The binder covers a patch on the target where greasy and polar surfaces meet. Leucine and phenylalanine side chains from loops and a strand form a nonpolar area, and beside it runs a helix that offers one leucine among charged and polar residues. The target is a LytTR family transcriptional regulator DNA-binding domain-containing protein from Limosilactobacillus, and domains of this family bind DNA. The binder is a nanobody, a single antibody domain that reaches its target mainly through three loops, CDR1, CDR2 and CDR3. The structures were all modelled, and each verdict on binding came from a computed score for the interface, not from an experiment.

Target sequence: MNVNFSNILYISTTKFPHKLKIVTSNGQGEFSGDIKTIEQNYPLFFKASQSSLINLQNVETINTKKRLIKFSNNDYLKYSRSRSKELNNLYKSSQ

Starting nanobody: DVQLQASGGGSVQAGGSLRLSCVASQNIDRFRALGWYRQVPGSQRERVALIFFGRPTYAGSVEGRFTISRDNAKNSIYLQMNNLKPEDSAVYYCRAVSRNDYWGQGTQVTVSS

Predicted complex (target, then binder):
Amino acid sequence: MNVNFSNILYISTTKFPHKLKIVTSNGQGEFSGDIKTIEQNYPLFFKASQSSLINLQNVETINTKKRLIKFSNNDYLKYSRSRSKELNNLYKSSQ
Amino acid sequence: DVQLQASGGGSVQAGGSLRLSCVASQNIDRFRALGWYRQVPGSQRERVALIFFGRPTYAGSVEGRFTISRDNAKNSIYLQMNNLKPEDSAVYYCRAVSRNDYWGQGTQVTVSS
């Protein structure tokens, strides 16, 4: 799958094993893979939960009370409690 | 714990150059954000340059004049400051961010007209 990283909002699991959803500013698609392998091979992603990788540079807002990440396409992802400290530190450093 | 040691500050006339260095006590590969901030007395620290997930970004006031870089083998980050102006005078702090937020002790840069 050839996509420009700057256009990627997030990658998430689907209900099917080894099938991931990729969401970009221009649309979405599916491909074979797993979160762990993508994270290891593409260090530009931030792992927000066991089920998702995000591009922090394309995050619109973070709601820390609900642990929700909002993207420019109005999609939301919930991040895990264990990722909160690192996510918030990195997001604030970029603002 | 990670310790950051900043150096390379000094006095220089406007138009001059300085190179700041920041040495970490541990491997810097683990930090997703590495950067330089500056502070004048009475103001908050402001971001100067940040390597964020490997991508350098700059404050508008320094873009084109300053270059941030890193050397993972030396556990170091650098700030090359060219065409310095009196308004660049400040204490410069390096920063490393992951789960924890670490700051260097600062190094003074003074630019005289």

Residues are numbered sequentially along each chain. In the starting model, F52 and F53 of the binder's CDR2 lay against the nonpolar area, which includes target residues L44, F46, L56 and L90. R32 in CDR1 hydrogen-bonded to the backbone of target P43 and F45, while CDR3 ran along the target helix near K85, E86, N89 and S93.

The first variant carried F52N, in CDR2. F52 had packed against target residues L56, Q57, L90 and S94. The edit is expected to reduce affinity greatly, so the starting design remained the running best. The model gave no reliable placement for N52, and so no contacts to compare. A likely reason is that asparagine, smaller and polar, is a poor substitute for an aromatic ring between two leucines.

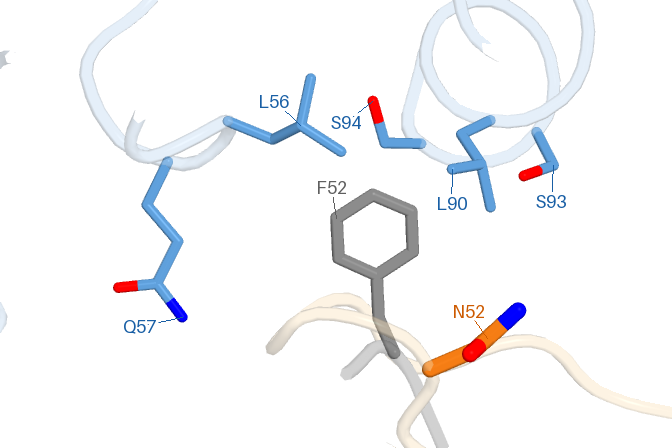
F52N in close-up, with the old side chain in gray, the new one in orange and target residues L56, Q57, L90, S93 and S94 in blue. Here and below, any dashes link polar atoms that lie close in one sampled model; the text goes by what most predictions agree on, which may be fewer bonds.

R55P changed another CDR2 residue, one whose side chain had hydrogen-bonded to target Q57. Here too a large loss of affinity is predicted, and the starting design stayed in place. The binding pose could not be modelled with confidence, so the cause is uncertain. Proline's rigid ring restricts the backbone, which may have disturbed the loop.

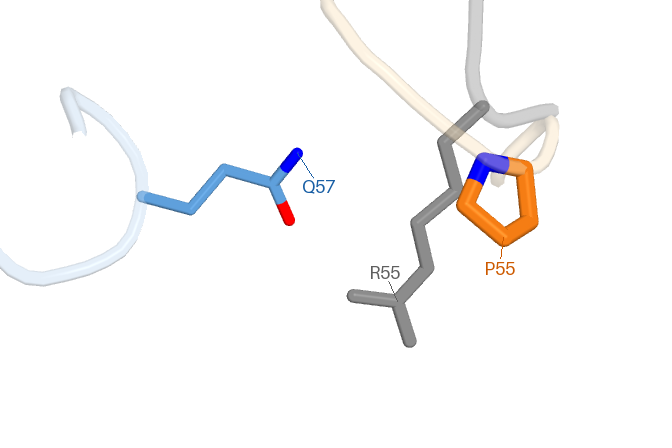
R55P, with the variant laid onto the earlier design's pose, near target Q57.

The next variant combined R32K in CDR1 with R99V in CDR3. R32 had hydrogen-bonded to the backbone of P43 and F45 and packed on L90. R99 had hydrogen-bonded to the backbone of S82 through its side chain and to N89 through its own backbone, but its positive charge sat close to that of target R83. Together the edits are expected to enhance affinity, and the double variant became the running best. V99 packed on K85 and E86 and kept the backbone hydrogen bond to N89. K32 still packed on L90 and formed a salt bridge with E86, though it now lay near R83 itself. The hydrogen bonds from R55 to Q57 and from the backbone of S98 to N89 were lost. Removing the like charge at position 99 may have helped, but the two edits were never separated.

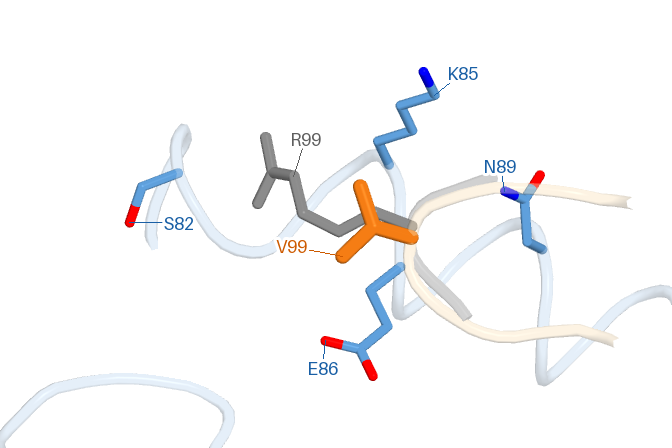
R99V in close-up, with target residues S82, K85, E86 and N89.

S98G followed, in CDR3. In the running best, S98 made only slight contact with target E86 and N89. The edit is expected to enhance affinity, and G98 was carried forward. The backbone of G98 hydrogen-bonded to N89, and the side chain of R47, a framework residue, gained hydrogen bonds to the backbone of S93 and Q95. In exchange, Y37 lost a hydrogen bond to the backbone of S93, and R95 no longer packed on that residue. Glycine has no side chain, which may have let this part of CDR3 sit more favorably against the helix.

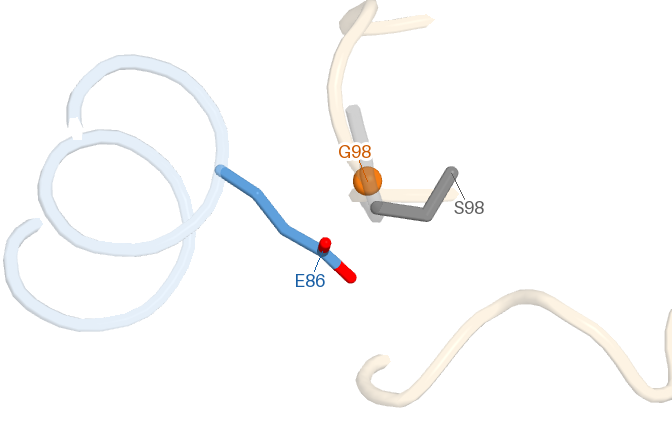
S98G in close-up, with target residue E86.

D101Y lay farther along CDR3, where D101 had made no lasting contact with the target. An increase in affinity is predicted, and this variant became the running best. Y101 packed on target N89, and R55 now packed on L44. The simplest inference is that a large aromatic side chain offered contact surface that the short, charged aspartate had not.

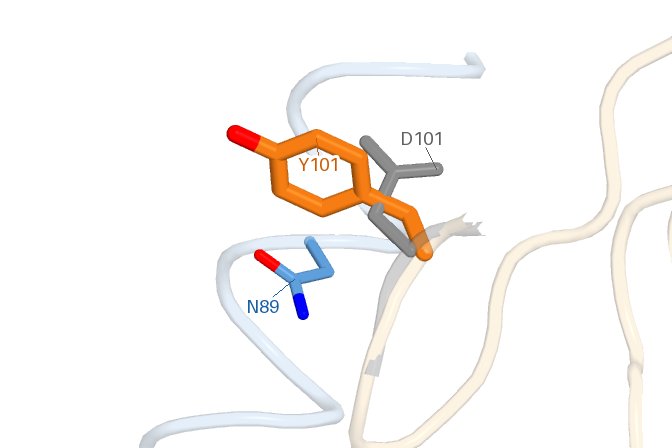
D101Y in close-up, with target residue N89.

Another variant paired F53L in CDR2 with Y101F in CDR3. F53 had packed on five target residues, L44, F45, F46, L56 and L90, and Y101 had packed on N89. The pair is expected to reduce affinity, so F53 and Y101 were kept. L53 touched only L56 and Q57, whereas F101 still packed on N89. Elsewhere, K32 gained a hydrogen bond to the backbone of P43 and packing on F46, and R95 a hydrogen bond to S93, while F52 lost its contact with Q57 and R55 its contact with L44. The smaller side chain at position 53 probably covered less of the nonpolar area, but the share owed to each edit is unknown.

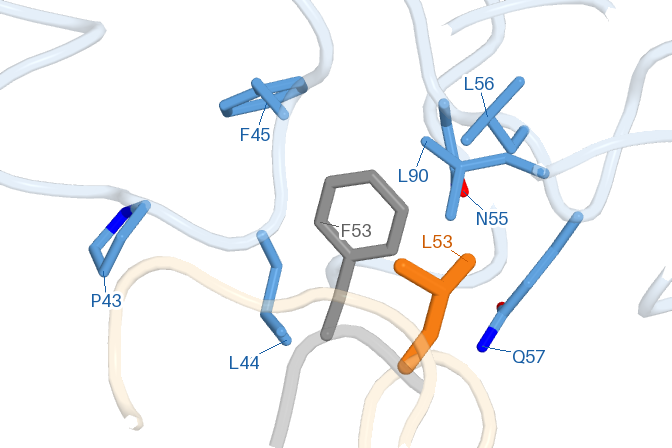
F53L in close-up, with target residues P43, L44, F45, N55, L56, Q57 and L90.

F52L returned to the CDR2 position that packed on L56, Q57, L90 and S94, this time with a nonpolar replacement. Affinity is expected to fall greatly, and the running best stood. The modelled binder settled in a different pose, where L52 packed only on L90. Leucine is greasy but smaller than phenylalanine and not aromatic, so nonpolar character alone was apparently not enough here.

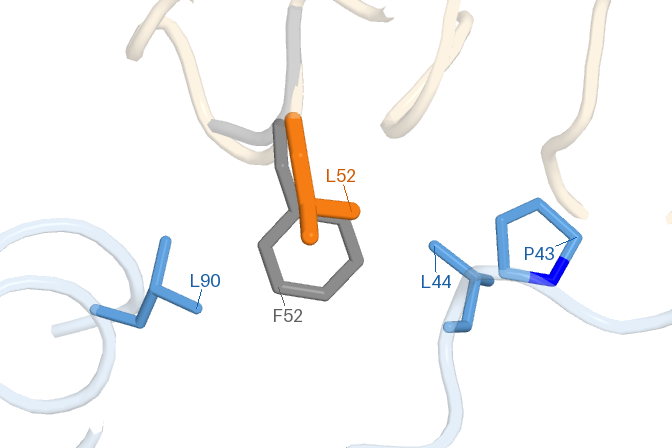
F52L, with the old binder laid onto the new pose, near target residues P43, L44 and L90.

In the variant with R55L and G98A, both CDR2 and CDR3 changed. R55 had packed on L44, and the backbone of G98 had hydrogen-bonded to N89. This combination is expected to reduce affinity greatly and was not carried forward. L55 made only slight contact with Q57, A98 lost the hydrogen bond to N89, and Y101 no longer packed on N89. Even alanine's small side chain may have been unwelcome at position 98, though the change at position 55 could also have contributed.

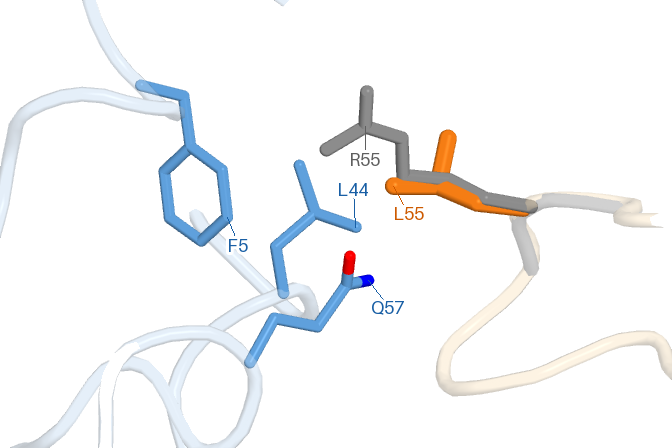
R55L in close-up, with target residues F5, L44 and Q57.

R30A in CDR1 was then joined with F53Y in CDR2. R30 had only brushed E86, while F53 had packed on L44, F45, F46, L56 and L90. A loss of affinity is predicted, and the running best was unchanged. A30 had no steady contact. Y53 kept L44, L56 and L90 but gave up F45 and F46, and R55 lost its packing on L44. Tyrosine's polar hydroxyl may fit this nonpolar area poorly, but the loss of R30's positive charge near E86 cannot be ruled out.

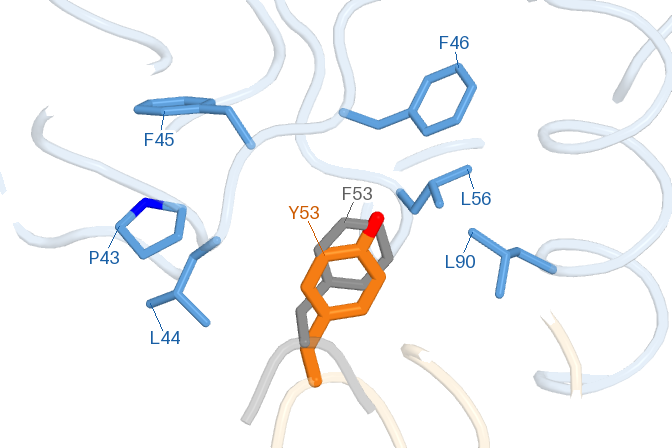
F53Y in close-up, with target residues P43, L44, F45, F46, L56 and L90.

Two CDR2 edits came together in F52V and R55S. F52 had packed on L56, Q57, L90 and S94, and R55 on L44. The variant is expected to reduce affinity greatly, leaving the running best as it was. No trustworthy pose emerged, so the new contacts are unknown. Both side chains became much smaller, which may have left too little contact surface, but the edits' effects cannot be told apart.

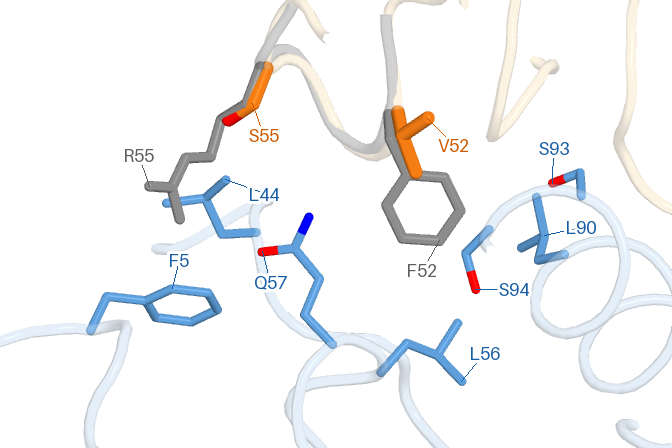
F52V and R55S, with the variant laid onto the earlier design's pose, near target residues F5, L44, L56, Q57, L90, S93 and S94.

G98W placed the largest natural side chain where glycine had hydrogen-bonded to N89 through its backbone. The predicted effect is a large drop in affinity, and G98 was retained. The model did not settle on a dependable pose. Bulk is the likeliest problem, since CDR3 ran close to the target helix here.

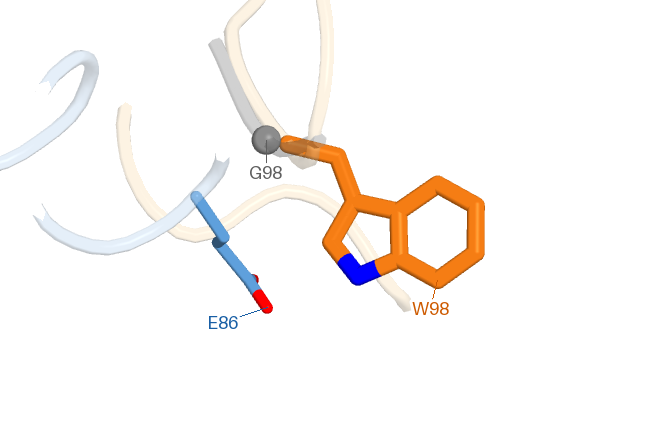
G98W, with the variant laid onto the earlier design's pose, near target residue E86.

V97T altered the neighboring CDR3 residue, which had packed on N89 and L90. This edit is expected to leave affinity about the same, and the running best kept V97. T97 still packed on N89, and it exchanged the contact with L90 for a hydrogen bond to S93. Threonine is close to valine in size but carries a hydroxyl, so a polar contact may have made up for a nonpolar one.

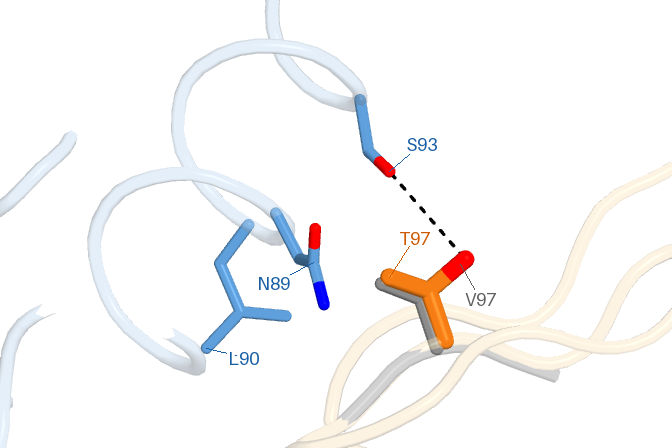
V97T in close-up, with target residues N89, L90 and S93.

G98P tested a rigid residue at the position whose backbone had hydrogen-bonded to N89. It is expected to reduce affinity greatly, and it was not adopted. The binder took up a different pose, with P98 packing on L44, F45 and N55 and its backbone hydrogen-bonding to N55. These contacts did not make up for the original arrangement, perhaps because proline could not follow the backbone shape that glycine allowed.

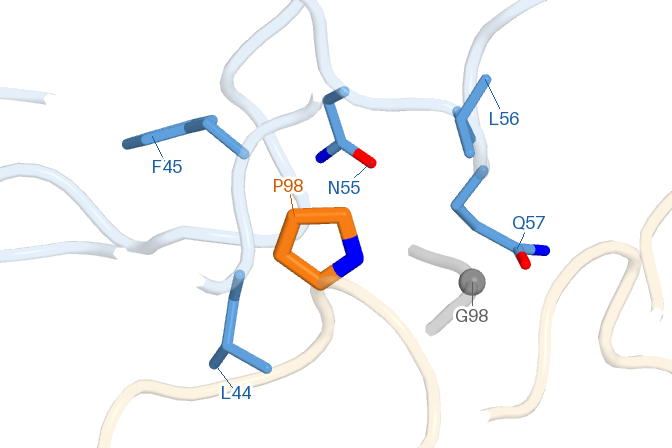
G98P, with the old binder laid onto the new pose, near target residues L44, F45, N55, L56 and Q57.

G98M put a long, flexible, nonpolar side chain at the same place, where the glycine backbone had bonded to N89. Once more the prediction is a large reduction in affinity, and the running best held. No pose could be assigned with confidence. As with tryptophan, the added bulk is a plausible cause.

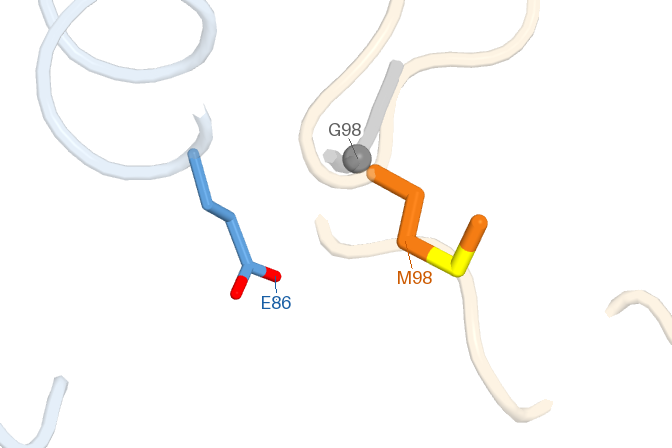
G98M, with the variant laid onto the earlier design's pose, near target residue E86.

A33S was a small change in CDR1, where A33 had only grazed L90 and S93. Affinity is expected to stay about the same, and A33 was kept. S33 hydrogen-bonded to S93, and V97 began to pack on that residue, but R47 lost its hydrogen bond to the backbone of S93. These gains and losses may roughly have cancelled.

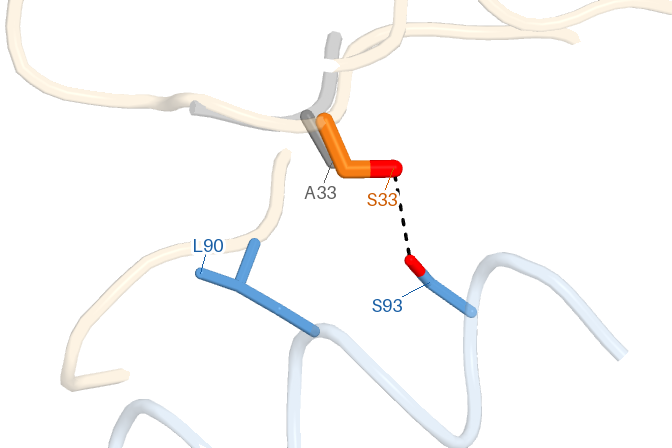
A33S in close-up, with target residues L90 and S93.

R55H in CDR2 was combined with N100K in CDR3. R55 had packed on L44, and N100 had hydrogen-bonded to target K85. The pair is expected to reduce affinity, and the running best was retained. H55 made little contact with L44, while K100 lost the hydrogen bond to K85 and only skimmed N89. A second positive charge near K85 may have been unfavorable, but the separate effects remain unresolved.

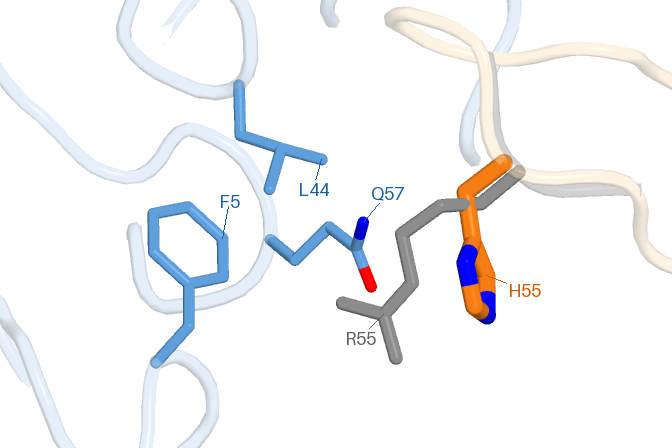
R55H in close-up, with target residues F5, L44 and Q57.

The best design overall was therefore the one carrying R32K, R99V, S98G and D101Y. Its predicted affinity is much higher than that of the starting nanobody, although confidence in the modelled interface is only moderate.

Final nanobody: DVQLQASGGGSVQAGGSLRLSCVASQNIDRFKALGWYRQVPGSQRERVALIFFGRPTYAGSVEGRFTISRDNAKNSIYLQMNNLKPEDSAVYYCRAVGVNYYWGQGTQVTVSS

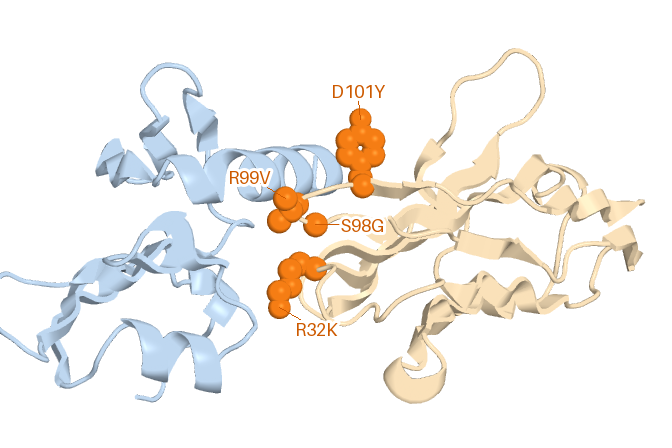
The whole final complex, with the target in pale blue, the binder in pale orange and the side chains that differ from the start shown as orange spheres.

What this target appeared to want was, first, aromatic surface from CDR2. The predictions favored phenylalanine at position 52, against L56, Q57, L90 and S94: asparagine and leucine each brought a large predicted loss alone, as did valine alongside R55S. Phenylalanine was also favored at position 53, over the area formed by L44, F45, F46, L56 and L90, although leucine and tyrosine were tried there only with other edits. Arginine was the best choice seen at position 55. Proline was strongly disfavored there, while leucine, serine and histidine appeared only in losing pairs.

Along the helix, the predictions favored glycine at position 98, where its backbone could bond to N89. Serine was tolerated but weaker, tryptophan, proline and methionine were each strongly disfavored, and alanine failed in a pair. At position 101, tyrosine packing on N89 was favored over aspartate, and phenylalanine was not tested alone. Position 97 accepted valine or threonine, and position 33 alanine or serine. Lysine at 32 and valine at 99 were favored as a pair, with a compact nonpolar residue at 99 avoiding a positive charge beside R83. Asparagine at 100, bonded to K85, was the safer choice over lysine, though that comparison also included a change at 55. In short, the predictions favored broad aromatic packing on the nonpolar area and a slim, close-fitting CDR3 along the helix, and they disfavored shrinking the CDR2 aromatics or adding bulk or rigidity at position 98.